Fitting a nanobody to a PH domain-containing protein

A protein surface that mixes aromatic rings, aliphatic side chains and positive charges poses an awkward problem: a binder must cover the greasy parts without leaving buried polar groups unpartnered. Here the surface belongs to a PH domain-containing protein from Paenisporosarcina, possibly just one domain of it, and the binder is a nanobody. All structures and binding changes below come from computation, and none has been measured.

Target: MDNNQIPSAVNKDFLTKELGLIQHLNTTIFKKRDFFVLSPSVQNKSNGFDLREVSLNKYNRVAHNGYLLIRYKERFLIAKLANFRKKMMREELKATSTSKTSHWKFIVKETPTLHVVCQTDSDETYPLQEPSSNQLIKFFQ

Starting nanobody: QVQLQESGGGLVQPGGSLRLSCAASGTDDFILFMGWYRQAPGKERELVASITFNGRITYAESVEGRFTISRDNVKNTLYLQMNSLKPEDTAMYYCRDEITDSWGQGTQVTVSS

Backbone model:
């Protein structure tokens, strides 16, 4: 269950088959009723992931119950999307690369506790919670 | 890092009511899963009720219909309304963050004539 065995496909099956979320097109957005779940996969050695502005433009915090659900290796890390966006996805924190897509870059860190670090400003961090699979099933019922 | 403080316990007659509160601090965000547990003398600690940030609730069968769990997500406070109390509800009641396995120090509920 490493990068060579397509672990993102296995964790995606959990989201759709066990949590009952429906993938929006071929994106990292998953939905069920008013749930809006942005679920990047982190399988690389640098523990990095990107979130795209176009994905966040689909999120409506009035109509949606939104979560960031990171598929971190074989683990699930969660944060409330509205709060994460407010702190970690400000315009000034966007990546300044030559990328044609507007996005933010992050790294998952485990010490001293599980959190995300913004790559463009290492002082910007956000704590993560690690529910079990059974807790996620209950949460998304 | 989450700190939990229970309050609202006390002595009450059978058939009476109490409302427990649990104030959570030490977090800037939400607490995904919270619960009330209880432990009577000589017994194991048992789940009374749990509630998710989204309001999904589970009750132990022994308290369903008599107890109501709720939470105030703005104040980060967990509540347990206990009605129709029975002597077998006598226990130390604990608040728990189900994800981090953080516990409060407990509040005593005693149901006695």
């Amino acid at each position: 269950m490493d990068n060579n065995q397509i672990p993102s496909a296995v964790n995606k099956d959990f989201l759709t088959k066990e949590l009952g979320l429906i993938q929006h097109l071929n994106t990292t957005i998953f939905k069920k009723r008013d749930f809006f779940v942005l679920s990047p996969s982190v399988q690389n050695k640098s523990n990095g992931f990107d979130l795209r502005e176009v994905s966040l433009n689909k999120y409506n915090r009035v109509a949606h119950n939104g979560y960031l659900l990171i598929r971190y290796k074989e683990r699930f890390l969660i944060a409330k999307l509205a709060n994460f966006r407010k702190k970690m996805m400000r315009e000034e924190l966007k990546a300044t690369s030559t990328s044609k897509t507007s996005h933010w870059k992050f790294i998952v860190k485990e010490t001293p506790t599980l959190h995300v670090v913004c790559q463009t400003d290492s002082d910007e961090t956000y704590p993560l919670q690690e529910p079990s699979s059974n807790q996620l099933i209950k949460f998304f019922q | 890092q989450v700190q939990l403080q229970e309050s609202g316990g006390g002595l009450v007659q059978p058939g009476g009511s109490l409302r427990l509160s649990c104030a959570a601090s030490g977090t800037d965000d939400f607490i995904l899963f919270m619960g009330w547990y209880r432990q009577a003398p000589g017994k194991e600690r048992e789940l009374v009720a749990s509630i998710t940030f989204n309001g999904r609730i589970t009750y132990a069968e022994s308290v369903e219909g008599r107890f109501t769990i709720s939470r105030d997500n703005v104040k980060n406070t967990l509540y347990l309304q206990m009605n129709s109390l029975k002597p077998e509800d006598t226990a130390m009641y604990y608040c728990r963050d189900e994800i981090t396995d953080s516990w409060g120090q407990g509040t005593q509920v005693t149901v006695s004539s």

Numbering runs sequentially along each chain and follows no antibody scheme. Each step makes swaps in the baseline, the best nanobody so far. Swapped positions always belong to the binder, and the residues they touch belong to the target.

Step 1 swaps D to N at position 29 in CDR1, where the aspartate hydrogen-bonds to N83 and Y126 and rests against the latter. The change is predicted to boost binding, and N29 enters the baseline. The asparagine has no steady partner, though the binder's F30 gains contact with Q129. Losing hydrogen bonds does not readily explain a gain.

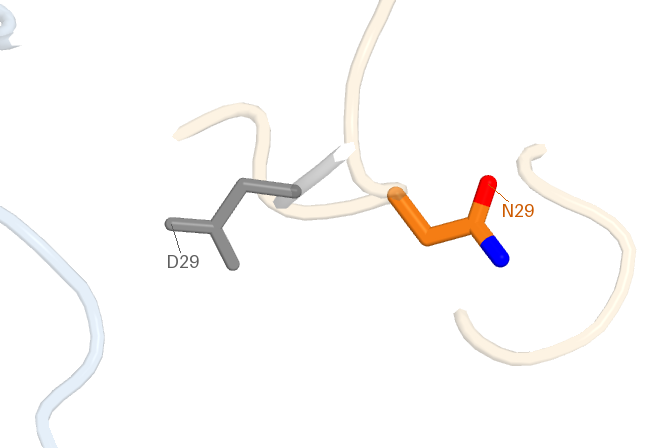
D to N at position 29, with the old binder overlaid on the new pose, the old side chain gray, the new one orange, and no target residue (otherwise blue) near enough to draw. Here and below, any dashes link polar atoms that lie close in one sampled model; a bond that most other predictions lack is treated as absent in the text.

Step 2 combines L to Y at position 32, F to W at position 33 and I to F at position 99. In CDR1, L32 touches I78, P131 and F139, and F33 touches Q135 and K138; in CDR3, I99 lies on P131. The variant is predicted to bind far worse, with no reliable placement on the target. Three enlargements together may overcrowd this arrangement.

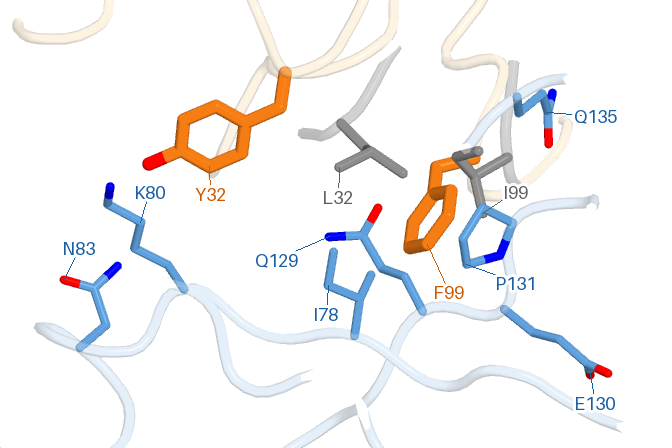
The swaps at positions 32 and 99, overlaid on the baseline pose near target I78, K80 and P131.

Step 3 tries N to W at position 54 in CDR2. In the baseline, the asparagine contacts F35 and F139 and hydrogen-bonds to N65, Y67 and the F139 backbone. The modelled interaction gets much weaker, and the pose becomes uncertain. With its present neighbours, the binder may depend on that polar network.

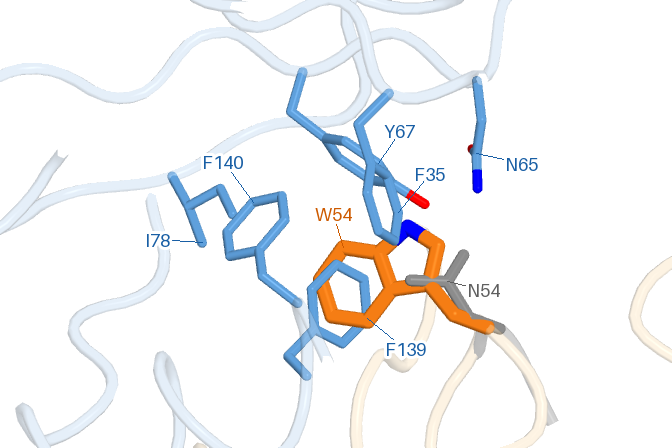
N to W at position 54, overlaid on the baseline pose beside target F35, N65, Y67 and F139.

Step 4 pairs S to P at position 50, which only grazes K138, with I to M at position 99, over P131. The pair comes out far behind in the prediction and finds no clear pose. Proline could distort the start of CDR2, but either swap may be responsible.

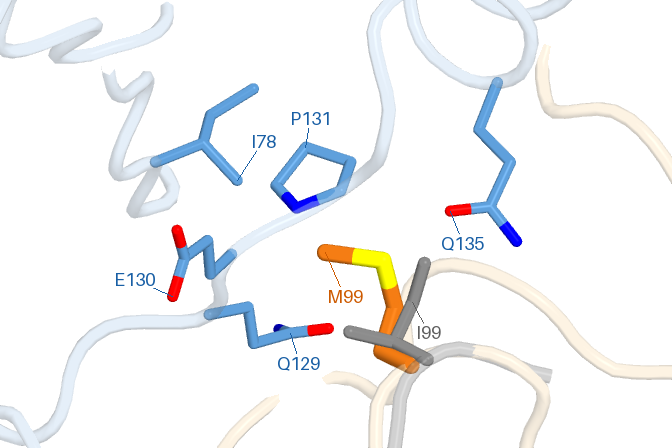
I to M at position 99, overlaid on the baseline pose near target P131 and Q135.

Step 5 tests I to F at position 99 alone, again at the P131 contact. It underperforms badly in silico, without a dependable pose. This baseline apparently cannot accommodate the ring, which could by itself account for step 2.

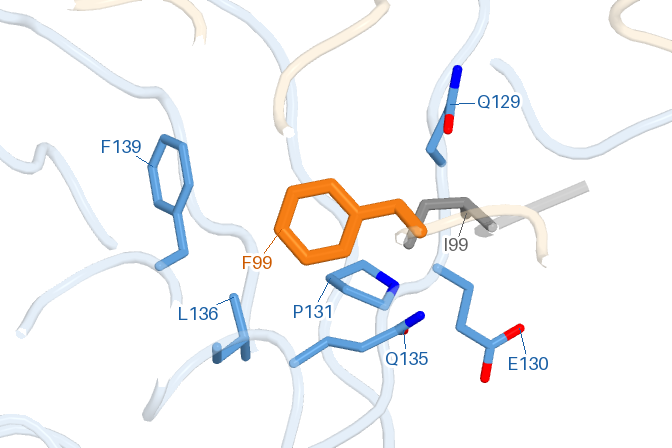
I to F at position 99, with target P131, Q135 and F139.

Step 6 swaps N to M at position 54, replacing the amide that bonds to N65 and Y67. This is predicted to diminish binding sharply, and no convincing complex emerges. Methionine is flexible and smaller than tryptophan, so lost hydrogen bonds seem a likelier problem in this baseline than bulk alone.

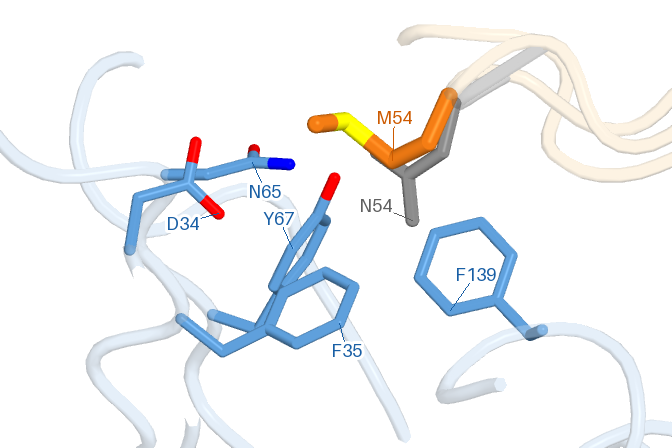
N to M at position 54, overlaid on the baseline pose near target F35, N65 and Y67.

Step 7 makes F to Y at position 33, against Q135 and K138, and I to L at position 99, against P131. The design is predicted to bind much worse and has no trustworthy pose. An added hydroxyl and a shifted branch are modest changes, and their effects cannot be separated.

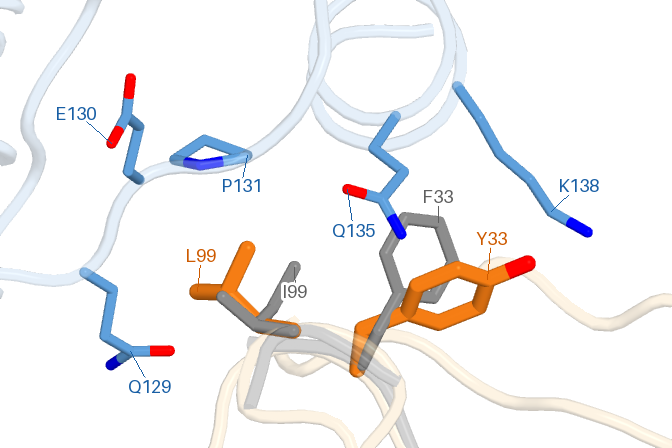
The swaps at positions 33 and 99, overlaid on the baseline pose by target P131, Q135 and K138.

Step 8 alters CDR2 with T to I at position 52, which touches F139, and R to H at position 56, which touches Q141. The modelled interaction becomes far weaker, leaving the placement in doubt. The larger isoleucine or the shorter histidine may fit poorly.

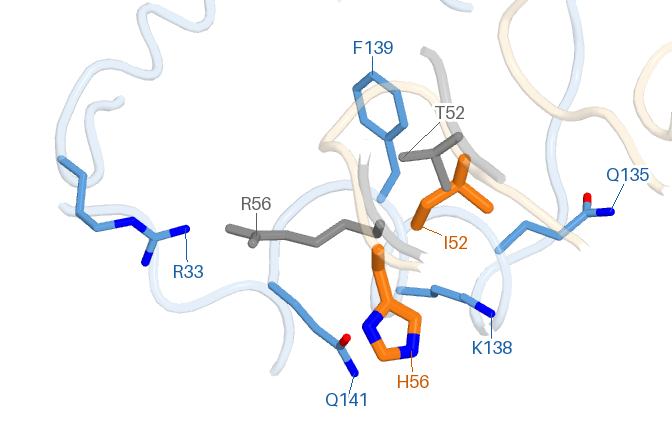
The swaps at positions 52 and 56, overlaid on the baseline pose near target F139 and Q141.

Step 9 introduces F to W at position 30 and F to Y at position 53. The first ring lies against Y67, A79, K80 and Q129, the second against K80 and F139. In the prediction the variant falls far behind, with its pose unresolved. Enlarging two rings around the same lysine may crowd it.

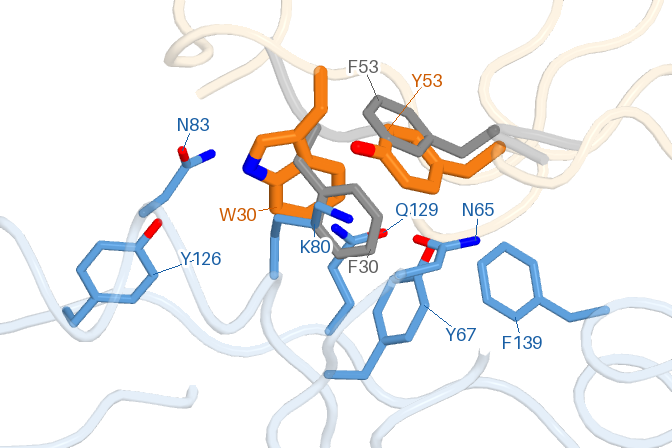
The swaps at positions 30 and 53, overlaid on the baseline pose around target Y67, K80 and F139.

Step 10 takes F to L at position 30, at that same patch, with I to V at position 57, which has no steady contact. The pair is predicted to diminish binding greatly and yields no secure pose. Leucine may cover the patch less well, although valine could also unsettle CDR2.

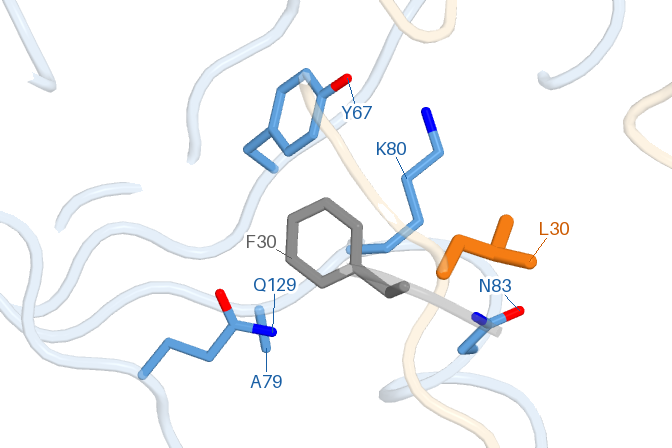
F to L at position 30, with target Y67, A79 and K80.

Step 11 joins T to P at position 52, beside F139, with I to F at position 99, beside P131. This variant also underperforms by a wide margin in silico. P52 still touches F139, and F99 spreads across I78, Q129, P131, Q135 and F139, but the binder's F30 loses Y67, A79 and K80. Packing gained in one loop may come at another's expense.

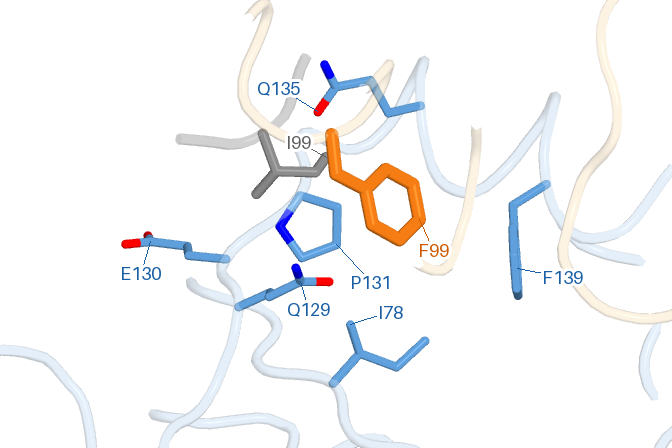
I to F at position 99, among target I78, P131, Q135 and F139.

Step 12 swaps F to D at position 53, removing the ring that lies against K80 and F139. The design comes out ahead in the prediction and becomes the baseline. D53 forms a salt bridge with K80 and both touches and hydrogen-bonds to Y67. A carboxylate can satisfy a lysine's charge and a tyrosine's hydroxyl together, which probably explains the gain. The binder also resettles: N29 reaches P127 and Q129, while F30 loses Y67, A79 and its backbone bond to Q129.

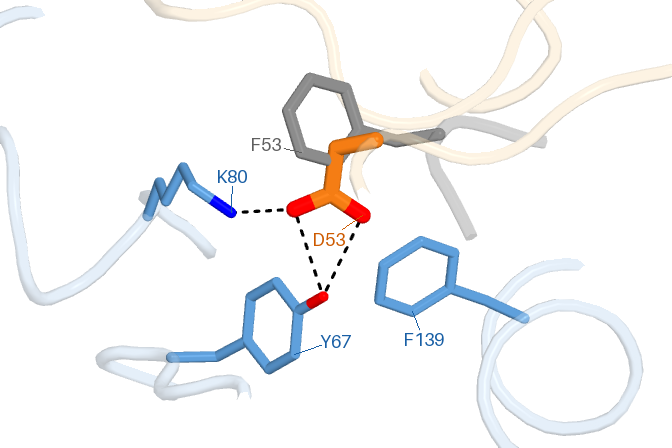
F to D at position 53, with target Y67, K80 and F139.

Step 13 combines L to Y at position 32 with N to W at position 54. By now L32 touches Y67, I78 and F139, and N54 only rests on N65. The modelled interaction gets stronger, and both swaps are kept. Y32 extends the leucine's contacts to A79, K80 and Q129 and hydrogen-bonds to the K80 backbone. W54 lies against F35, N65 and F139 and bonds to the F139 backbone. Unlike in step 3, tryptophan has no asparagine network to displace, and D53 already partners Y67. That may explain the reversal, though the credit cannot be divided.

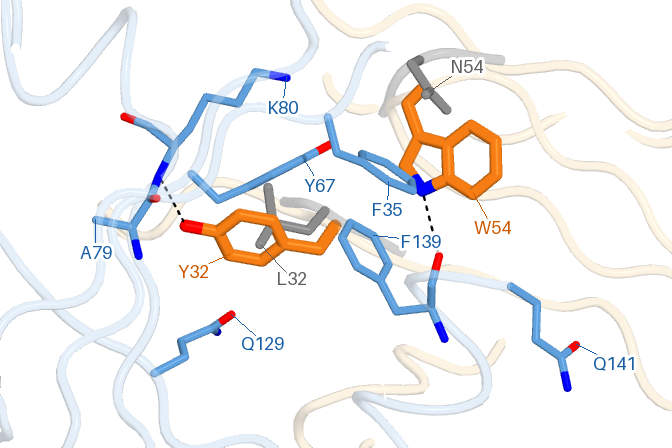
The swaps at positions 32 and 54, with target F35, Y67, K80 and F139.

Step 14 makes F to Q at position 30, on K80; F to Q at position 33, on K138 and F139; and W to F at position 54, on F35, N65 and F139. The result is predicted to bind far worse, with no well-defined pose. Losing two rings and the indole's hydrogen-bond donor plausibly removes too much at once.

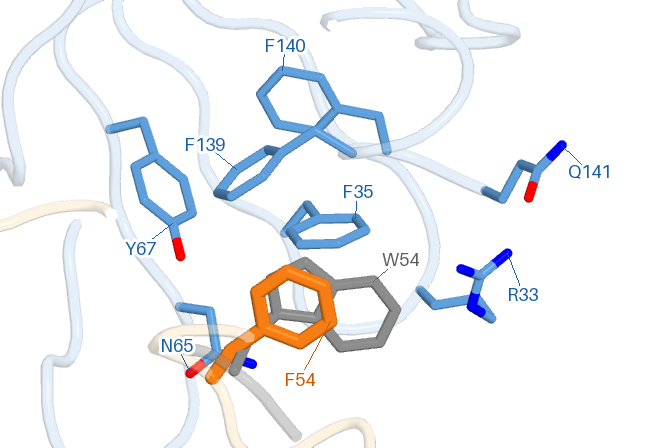
W to F at position 54, near target F35, N65 and F139.

Step 15 brings N to H at position 29, T to V at position 52 and I to L at position 99. The old residues touch P127 and Q129, F139, and Q129 and P131, respectively. The trio comes out far behind in the prediction. H29 hydrogen-bonds to Q129 and V52 keeps F139, but L99 only brushes its neighbours, suggesting looser CDR3 packing.

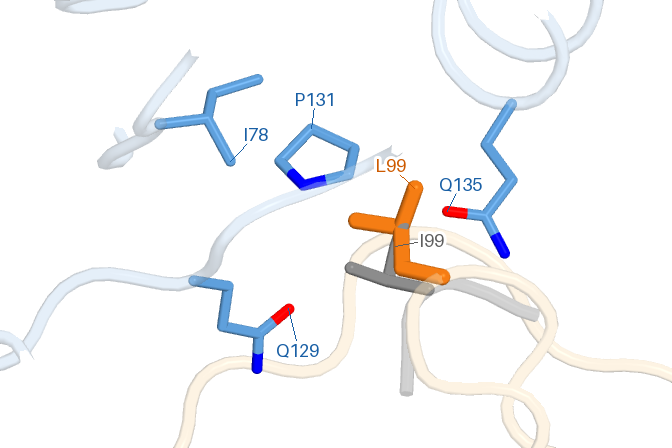
I to L at position 99, with target I78, Q129, P131 and Q135.

Step 16 repeats N to H at position 29 and I to L at position 99, with the same starting contacts, but leaves T52 alone. It is predicted to bind worse than the baseline, though less severely. H29 touches P127, L99 rests on P131 and F139, and neither contacts Q129. Comparison with step 15 suggests that valine at position 52 added to the loss, perhaps by removing threonine's hydroxyl.

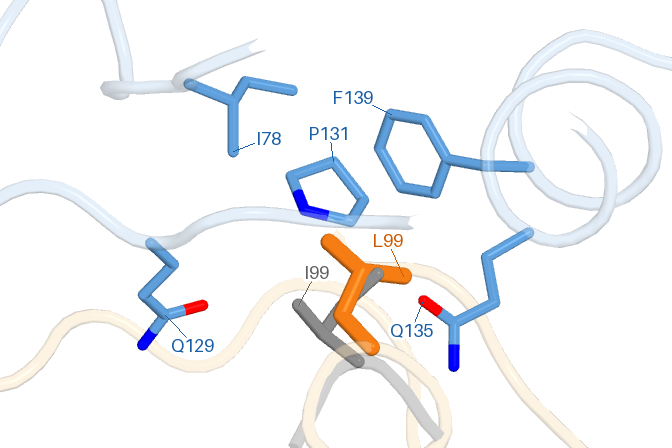
I to L at position 99, near target P131, Q135 and F139.

Step 17 makes Y to F at position 32, R to K at position 56 and I to F at position 99. Y32 covers the patch from Y67 to F139, R56 touches Q141, and I99 touches Q129 and P131. The variant outperforms the baseline in silico, and all three swaps stay. F32 keeps the tyrosine's packing without its hydrogen bond, K56 keeps Q141, and F99 contacts I78, P131, Q135 and F139. The binder's F30 regains its backbone bond to Q129. The remodelled loops may now suit a ring at position 99, though no swap is isolated here.

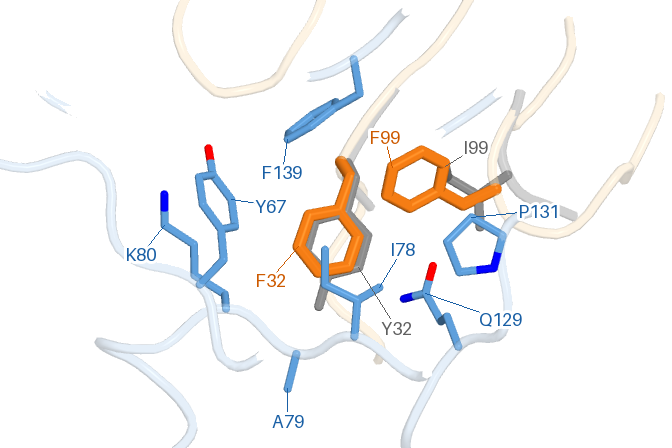
The swaps at positions 32 and 99, with target Y67, I78, P131 and F139.

This last design is the best overall, with a confidently modelled interface, and is predicted to bind far better than the starting nanobody.

Final nanobody: QVQLQESGGGLVQPGGSLRLSCAASGTDNFIFFMGWYRQAPGKERELVASITDWGKITYAESVEGRFTISRDNVKNTLYLQMNSLKPEDTAMYYCRDEFTDSWGQGTQVTVSS

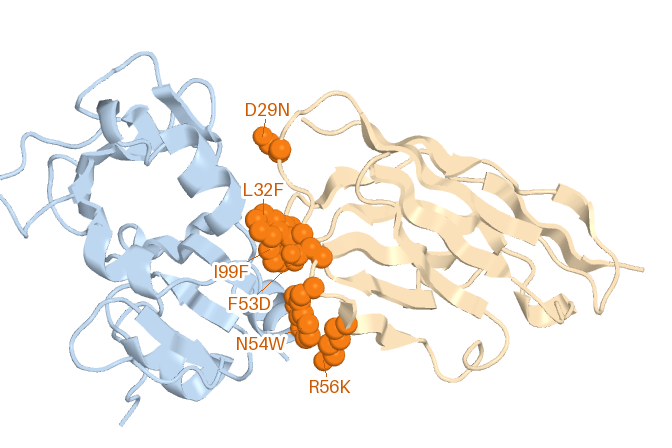
The final complex, with the target pale blue, the binder pale orange and the side chains that differ from the start as orange spheres.

The predictions favor aromatic cover for the target's I78 and F139, anchored by a charge pair. The binder's F32 and F99 share both residues, while F33 and W54 also meet F139, with W54 reaching F35 and N65. An aspartate at position 53, partnering the target's K80 and Y67, is the clearest single lesson. Around this core, the predictions favor neutral asparagine over aspartate at position 29, phenylalanine retained at 30 and threonine at 52.

They argue against stripping out several rings together, and every variant with proline in CDR2 or leucine at position 99 does worse. Above all, they warn against adding bulk without regard to its neighbours: W54 and F99 each diminish predicted binding when tried alone early on, and appear in improved designs only with D53 in place and an aromatic residue at position 32.